Client: The target is thiamine-phosphate synthase from Deferribacterales: MCSKYRQKISHYLKLYLILETDMLKIPLEEFIPQVVSGGVTAIQLRDKKLTAKQRYENGLKIKEFIKDKDIMITVNDRLDLALALEIDAIHVGVKDIPPYVIKELYPDILVGYSCNNFEDLEVAEKSKVSYIGVGPAFLTSTKDDLRPLIGPDGIKEIISKTDIPSVAIGGINLQNCHQLVDTGVKGVAVSSEICRSPNPYETAKKFREFFP

My starting antibody Fv is: VH: EVQLQESGPSLVKPSQTLSLTCSVTGDSVTDEAWSWIRKFPGNKLEYMGYISSSGKTLYHPSLKSRISITRDTSKNQYYLQLNSVTTEDTATYYCASLLGDVWGAGTTVTVSS VL: DIVLTQSPATLSVTPGDSVSLSCRASQSIGTNLHWYQQKSHESPRLLIKYASTLESGIPSRFSGSGSGTDFTLSINSVETEDFGMYFCQQIYTQIITFGGGTKLEIK

This is the structural model for those sequences.
Amino acid sequence: MCSKYRQKISHYLKLYLILETDMLKIPLEEFIPQVVSGGVTAIQLRDKKLTAKQRYENGLKIKEFIKDKDIMITVNDRLDLALALEIDAIHVGVKDIPPYVIKELYPDILVGYSCNNFEDLEVAEKSKVSYIGVGPAFLTSTKDDLRPLIGPDGIKEIISKTDIPSVAIGGINLQNCHQLVDTGVKGVAVSSEICRSPNPYETAKKFREFFP
Amino acid sequence: EVQLQESGPSLVKPSQTLSLTCSVTGDSVTDEAWSWIRKFPGNKLEYMGYISSSGKTLYHPSLKSRISITRDTSKNQYYLQLNSVTTEDTATYYCASLLGDVWGAGTTVTVSS
Amino acid sequence: DIVLTQSPATLSVTPGDSVSLSCRASQSIGTNLHWYQQKSHESPRLLIKYASTLESGIPSRFSGSGSGTDFTLSINSVETEDFGMYFCQQIYTQIITFGGGTKLEIK
């Protein structure tokens, strides 16, 4: 089964929510409809601090909330969760199961890959991943990894060496997002600025205006 | 409202370890990244390092061998430890949020025999 | 390290004057530059973030401009409470650095 997201991947990268449910200021059942209505095009189930069971249960709720919407849903890291949730898209980084292994085991699953440098890009190209997340773009208080900050210029340089659809990630907020518009990315991946927002609809809408 | 307050000794002898505490109120120490910044005589500011919301640290390379930033989530505090101080470490020490929107009042530390 | 060079080191003005303070970066930093004010016996206060965004609660007589390597803090009609030190800070790299400061003093 080929992932249905492949034909429109550049659309799904326009506003890519990285979901951390422990950051939310309103209930999940109110949050998801607001960000979708605001213009979110993809949701990554991240929640690294939660148990596998908690991530599974949240995943089921989110799938129900978006079942009639054209939203890409991805699972971070955990291939087993993606399979259990029947989600046909996964995002992995340098410390996770290599993307070429995932593609060999499950050829139809859509794979996204995190790129910080050209060695990461080489892995992404050889594995024929469907998209890359490129960053970190900006300094952020909420990042779990301390990978070298590459900035908008570093992102532009990595993207110049590939045709793979790209999304910028790391430290993106409403004040710095404009610096990413001319890098060649298809959109931005955002976590805390949306997750912690008291008005997720308006915040998502403002982000989406950078990548209409 | 987030507030930061430094505490610790005002006088430390050369070769000793400087230990400072930042008490955080109005936010959890795990919800943001928190930094230590110092101001030398002559009004020069130095960003010493920070601890991220996940507990990972980044230090200025010139201090890397001597500095440690840690936190205690149960006390809602984070700490500076600077080993092997010299008179050149005499400064006003500030705790602050990573991106600089909240600062403590600062504490002056003199390193003198 | 990215070096931030502030000029002038001291600026003497009369209240009511309009002034501009310069910060120059040793390499392009986009708009990843903040401005701080530090009055005597106070901690630094964030004035401008990302080169041009006025921080909440800061008077509108303060403004920031610039991108790349050249940045300006402008104060339209300096008031007596504005005298003190002004610092720029870059947040483009993980090794965060400050400029050397400009002292704004009464003429």

How does it sit?

Consultant: Every structure and outcome here is computed, so even plausible binding effects remain unmeasured predictions. H: and L: mark the heavy and light chains, each numbered sequentially; target residues have no prefix.

The heavy chain meets a target loop. H:L98 rests against L139 and S141, H:E32 hydrogen-bonds to S141, and H:K56 forms a salt bridge with D145. The light chain reaches that loop through L:I96 at L139 and L:Q94 at L149. Nearby, L:Y50 lies against Q175 and N176, while L:T31 and L:N32 hydrogen-bond to Q179.

Client: What does H:L98→V do?

Consultant: Predicted affinity is lower. Leucine in CDR-H3 reaches L139 and S141, and the shorter valine may fall short. The mutant has no reliable pose to confirm that.

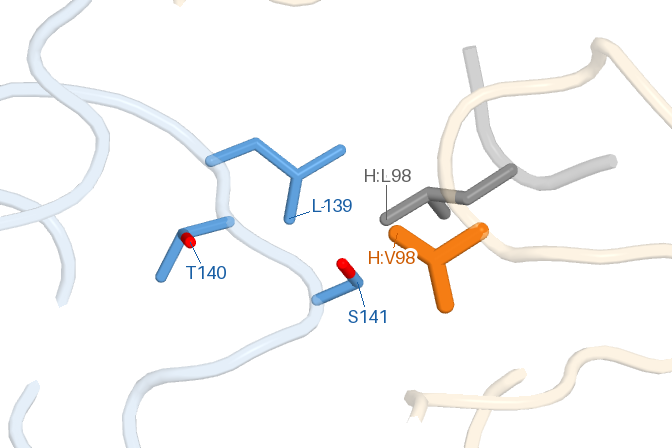
H:L98→V beside L139, T140 and S141, with the old side chain gray, the new one orange and target residues blue. Only one of the repeated predictions is pictured each time, with dashes for its possible hydrogen bonds; a bond that most other predictions lack is treated as absent in the text.

Client: And L:Y50→G?

Consultant: It is expected to hurt badly. Glycine removes the CDR-L2 ring lying against Q175 and N176, and no dependable pose emerges. Those amide side chains probably benefit from a broad, flat partner.

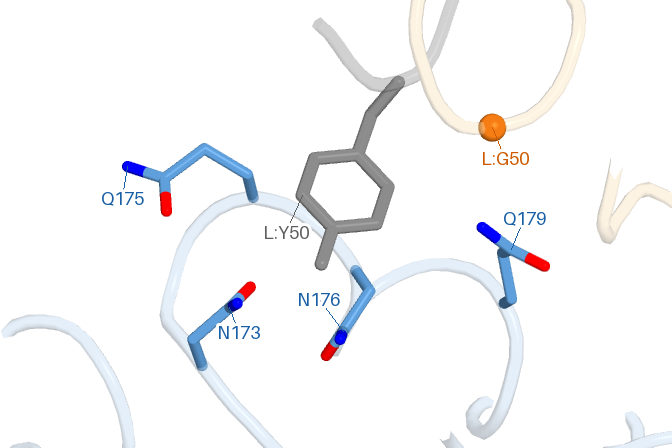
L:Y50→G with N173, Q175, N176 and Q179.

Client: What about H:T57→S?

Consultant: This mutant is superior by the score and becomes the baseline. The CDR-H2 threonine has no consistent target contact, and serine only grazes L146. Elsewhere, L:Y50 gains contact with N173 and L:Q94 with P148, so losing the methyl group may help indirectly.

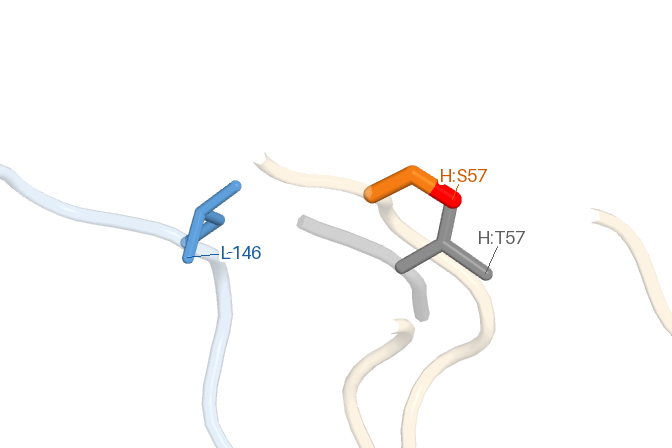
H:T57→S near L146.

Client: How does H:L98→V fare on that baseline?

Consultant: It is far inferior by the score. Valine keeps L139 but loses S141, suggesting that a hydrophobic side chain here also needs leucine's reach or shape.

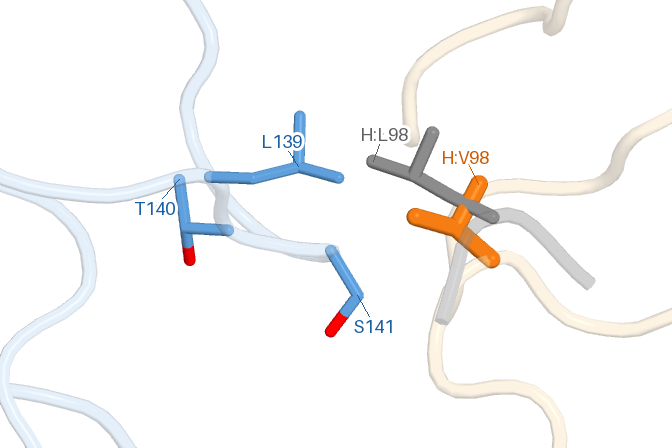
H:L98→V alongside L139, T140 and S141.

Client: Suppose I combine H:S52→V, H:L98→V and L:Q94→E?

Consultant: Predicted affinity is much lower. The pose is uncertain, leaving new contacts unknown. H:S52 has no stable contact to lose, but L:Q94 hydrogen-bonds to the backbone of R147 and L149, and glutamate lacks its side-chain donor. H:L98→V already hurts alone, so the other changes cannot be judged.

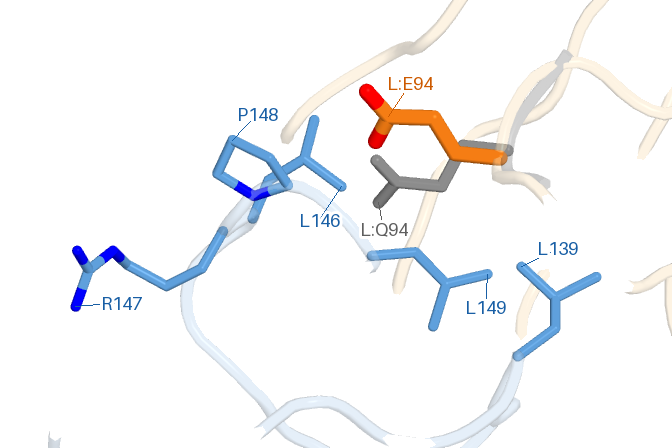
L:Q94→E laid onto the earlier pose, with L139 and L146 through L149.

Client: What about H:D31→S, H:S52→V and L:I96→P?

Consultant: The mutant is far superior by the score, and all three changes join the baseline. H:V52 now nestles against K143, D144, D145 and L146, plausibly offering a compact nonpolar surface for the loop to settle on. H:S31 gives up a salt bridge with K49 and only brushes T142 and R196. L:P96 retains the L139 contact.

H:S53 also gains a backbone-to-backbone hydrogen bond with K143, and H:L99 meets L139 and T140, while several S141 contacts disappear. No single change can take the credit.

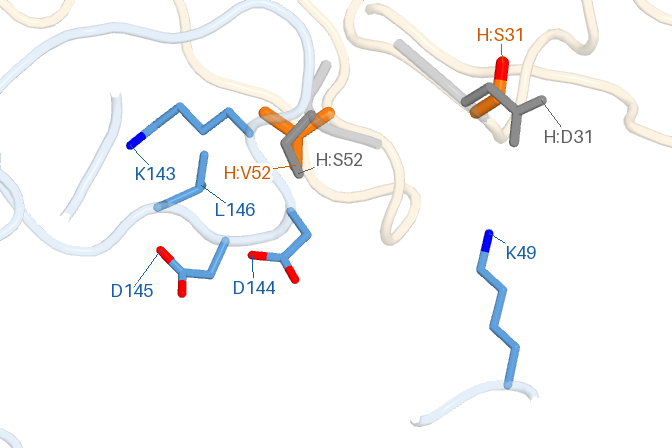
H:S52→V and H:D31→S with K49 and K143 through L146.

Client: And H:V52→W, H:L99→W and L:T31→L?

Consultant: Together they are expected to hurt greatly. The antibody adopts a different pose. H:W52 leaves K143 through L146 for H178, V181, E209 and F210, while H:W99 trades L139 and T140 for R208 and P212. L:L31, without threonine's hydroxyl for bonding to H178 and Q179, lies against K8. The tryptophans may be too bulky for the original site.

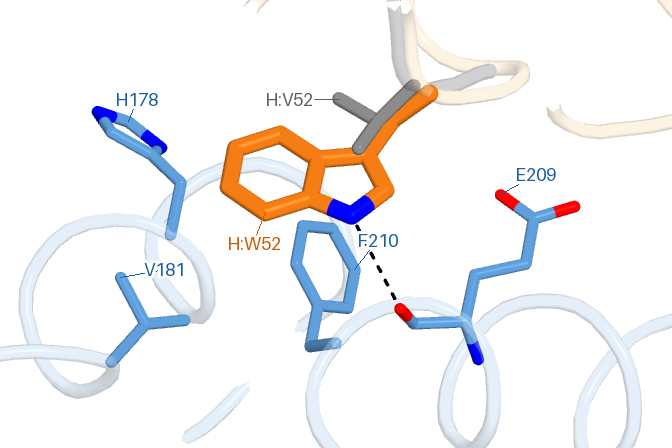
H:V52→W with the old binder laid onto the new pose, near H178, V181, E209 and F210.

Client: How about H:A33→L, L:N32→V and L:T93→V?

Consultant: Predicted affinity falls sharply, with no trustworthy pose. In the baseline, H:A33 bonds to S141 backbone to backbone, and leucine might crowd that approach. L:N32 touches F138 and hydrogen-bonds to Q179, a bond valine's side chain cannot make. L:T93 only skims L139 and L149. Their separate effects are unresolved.

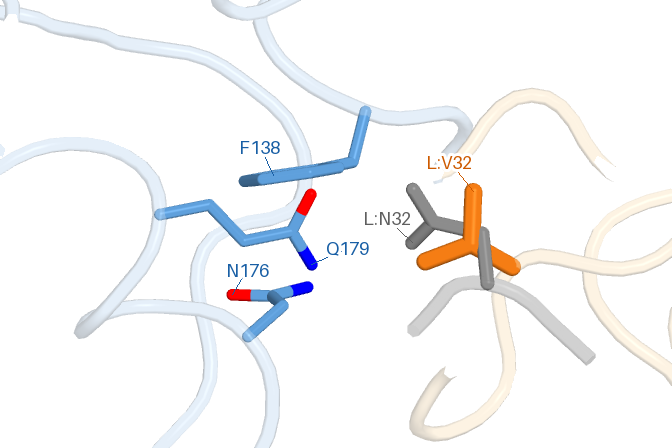
L:N32→V with F138, N176 and Q179.

Client: What does H:L99→A do alone?

Consultant: It is inferior by the score. Leucine covers L139 and T140, whereas alanine holds no lasting contact. H:V52 also loses K143 and D144 as contacts shift toward S141, so this leucine probably helps position the target loop.

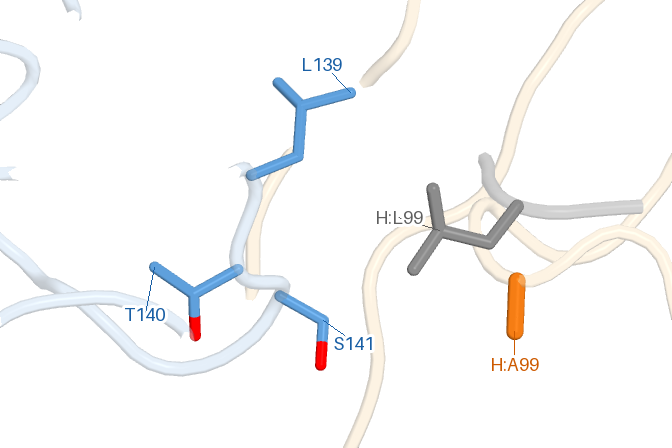
H:L99→A beside L139, T140 and S141.

Client: What if I make H:S31→I, H:S53→E and L:Y50→T?

Consultant: The mutant has much lower predicted affinity. H:I31 gains a backbone hydrogen bond to R196. H:E53 forms a salt bridge with R196 and bonds to S141, replacing serine's contacts with K143 and D144. L:T50 keeps Q175 but loses N173 and N176. The new bonds apparently cannot offset the losses.

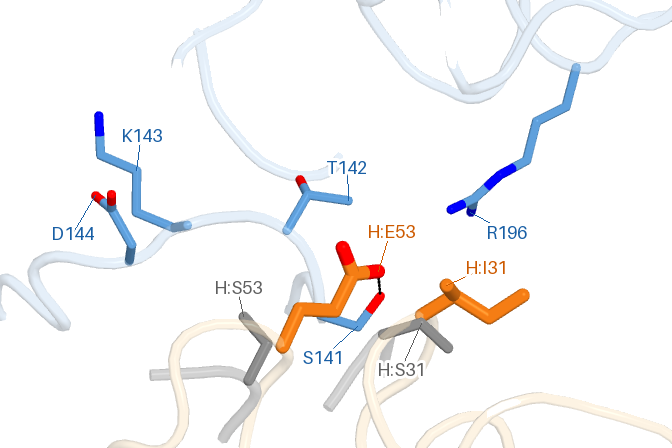
H:S53→E and H:S31→I with S141 through D144 and R196.

Client: And H:S54→W?

Consultant: Expect it to hurt considerably. This CDR-H2 serine hydrogen-bonds to the D144 backbone. Tryptophan removes the hydroxyl and may obstruct that close approach, though no convincing pose is available to check.

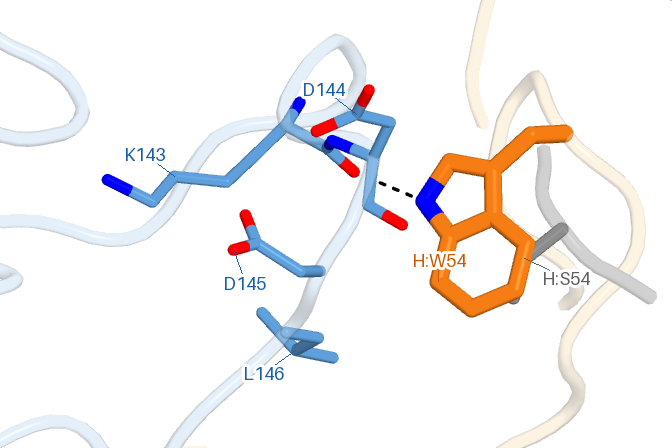
H:S54→W with K143 through L146.

Client: What about H:V52→W, L:Y50→S and L:P96→A?

Consultant: That combination is far inferior by the score. Its placement is unresolved. It adds bulk against K143 through L146, removes the ring beside N173, Q175 and N176, and trims the partner of L139. Any of these could contribute.

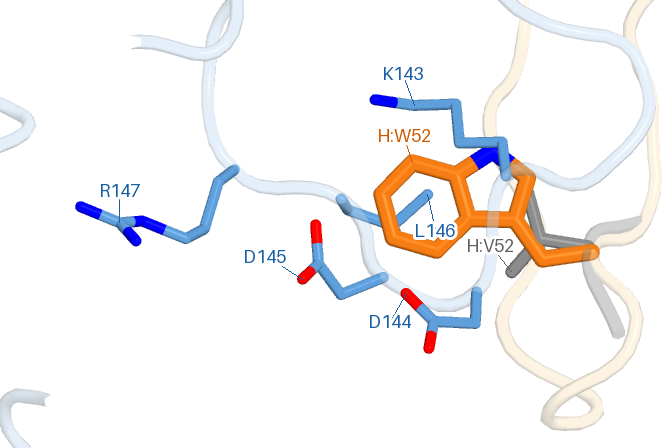
H:V52→W laid onto the earlier pose, with K143 through R147.

Client: How do H:V52→A, H:S57→T and L:P96→I fare?

Consultant: Predicted affinity is far lower. The restored H:T57 and L:I96 contact L146 and L139 much as their predecessors do. Alanine, however, merely brushes S141 and K143, and H:S53 loses its bonds to K143, although L:Y92 gains one to D153. Lost packing at H:52 is a plausible cause, but it is not isolated.

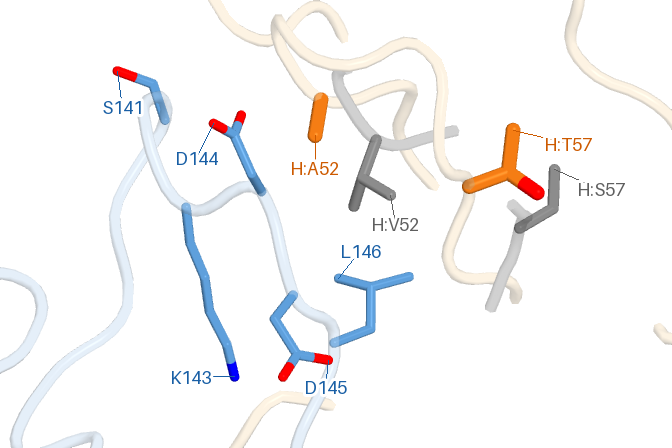
H:V52→A and H:S57→T with S141 and K143 through L146.

Client: And H:S53→W, H:L99→Q and L:Q94→T?

Consultant: They are expected to hurt substantially, and the pose becomes unreliable. Tryptophan may crowd K143 and D144, and glutamine puts a polar group where leucine meets L139. Threonine may be too short to replace L:Q94, which bonds to the L146 backbone and lies against P148 and L149.

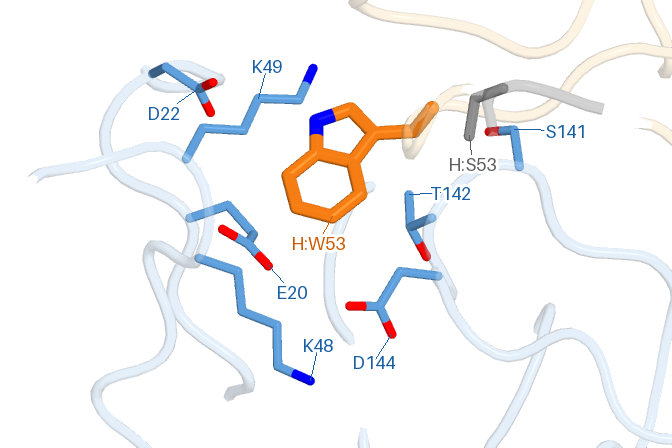
H:S53→W with E20, D22, K48, K49, S141, T142 and D144.

Client: What about L:I29→L?

Consultant: Predicted affinity is essentially unchanged, so the baseline stays. Both side chains make only glancing contact with Q179, which fits a similar hydrophobic residue being tolerated at this CDR-L1 position.

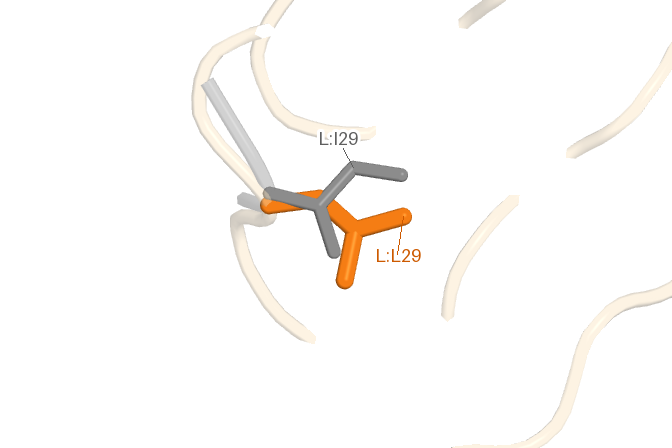
L:I29→L, with no target residue close enough to be drawn.

Client: Suppose I try H:S53→R, L:G30→A and L:P96→Y?

Consultant: By the score, it is greatly inferior. Arginine keeps the backbone bond to K143 and adds salt bridges with E20 and D144. L:A30 still grazes Q179, and L:Y96 still meets L139. However, L:N32 loses its Q179 bond and L:T31 its packing against H178. The larger residues may unsettle the light chain, but the contacts do not fully explain so large a drop.

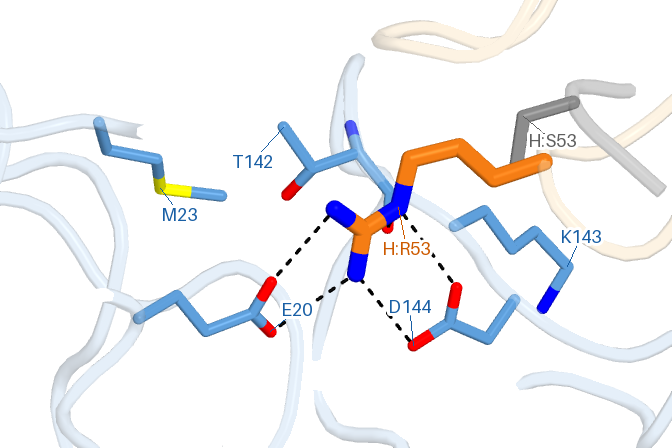
H:S53→R with E20, M23, T142, K143 and D144.

Client: And H:V52→L?

Consultant: Predicted affinity is lower. Leucine touches S141 instead of K143 through L146, and the H:S53 backbone bond moves from K143 to S141. This single change suggests that valine's compact, branched shape matters beyond its hydrophobicity.

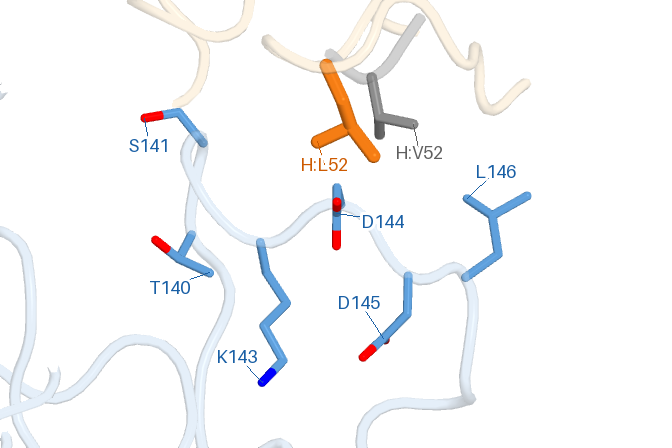
H:V52→L with T140, S141 and K143 through L146.

Client: Which design is best overall?

Consultant: The baseline carrying H:D31→S, H:S52→V, H:T57→S and L:I96→P. It is far superior to the start by the score, with a confidently predicted interface.

Its sequence is: VH: EVQLQESGPSLVKPSQTLSLTCSVTGDSVTSEAWSWIRKFPGNKLEYMGYIVSSGKSLYHPSLKSRISITRDTSKNQYYLQLNSVTTEDTATYYCASLLGDVWGAGTTVTVSS VL: DIVLTQSPATLSVTPGDSVSLSCRASQSIGTNLHWYQQKSHESPRLLIKYASTLESGIPSRFSGSGSGTDFTLSINSVETEDFGMYFCQQIYTQIPTFGGGTKLEIK

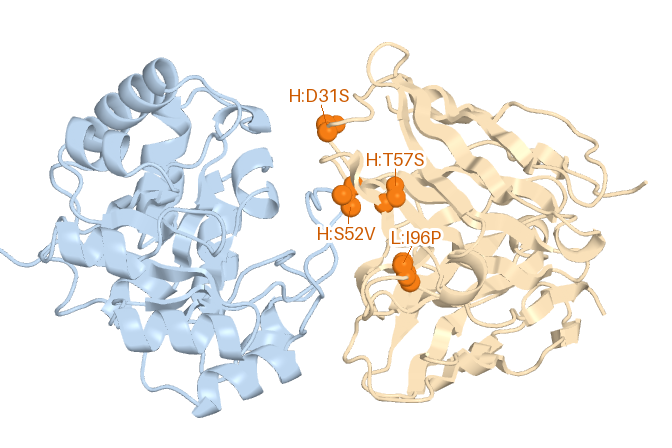
The final complex, with the target pale blue, the binder pale orange and side chains differing from the start as orange spheres.

Client: What does this target want from a binder?

Consultant: The predictions favor a close fit along the F138 to L149 loop. H:L98 and H:L99 supply hydrophobic reach to L139, joined by L:P96. Valine suits H:52, against K143 through L146, and serines at H:53 and H:54 hydrogen-bond to the loop's backbone. Serine is also preferred to threonine at H:57.

On the light chain, they favor tyrosine at L:50 beside N173, Q175 and N176. The hydrogen-bonding residues L:T31 and L:N32 at Q179, and L:Q94 at the loop backbone, look worth keeping, though they only change in combinations.

They disfavor shortening the CDR-H3 leucines, removing the L:Y50 ring, or putting bulk at H:52 through H:54. Mutants that gain salt bridges while losing established hydrogen bonds are also expected to bind less well.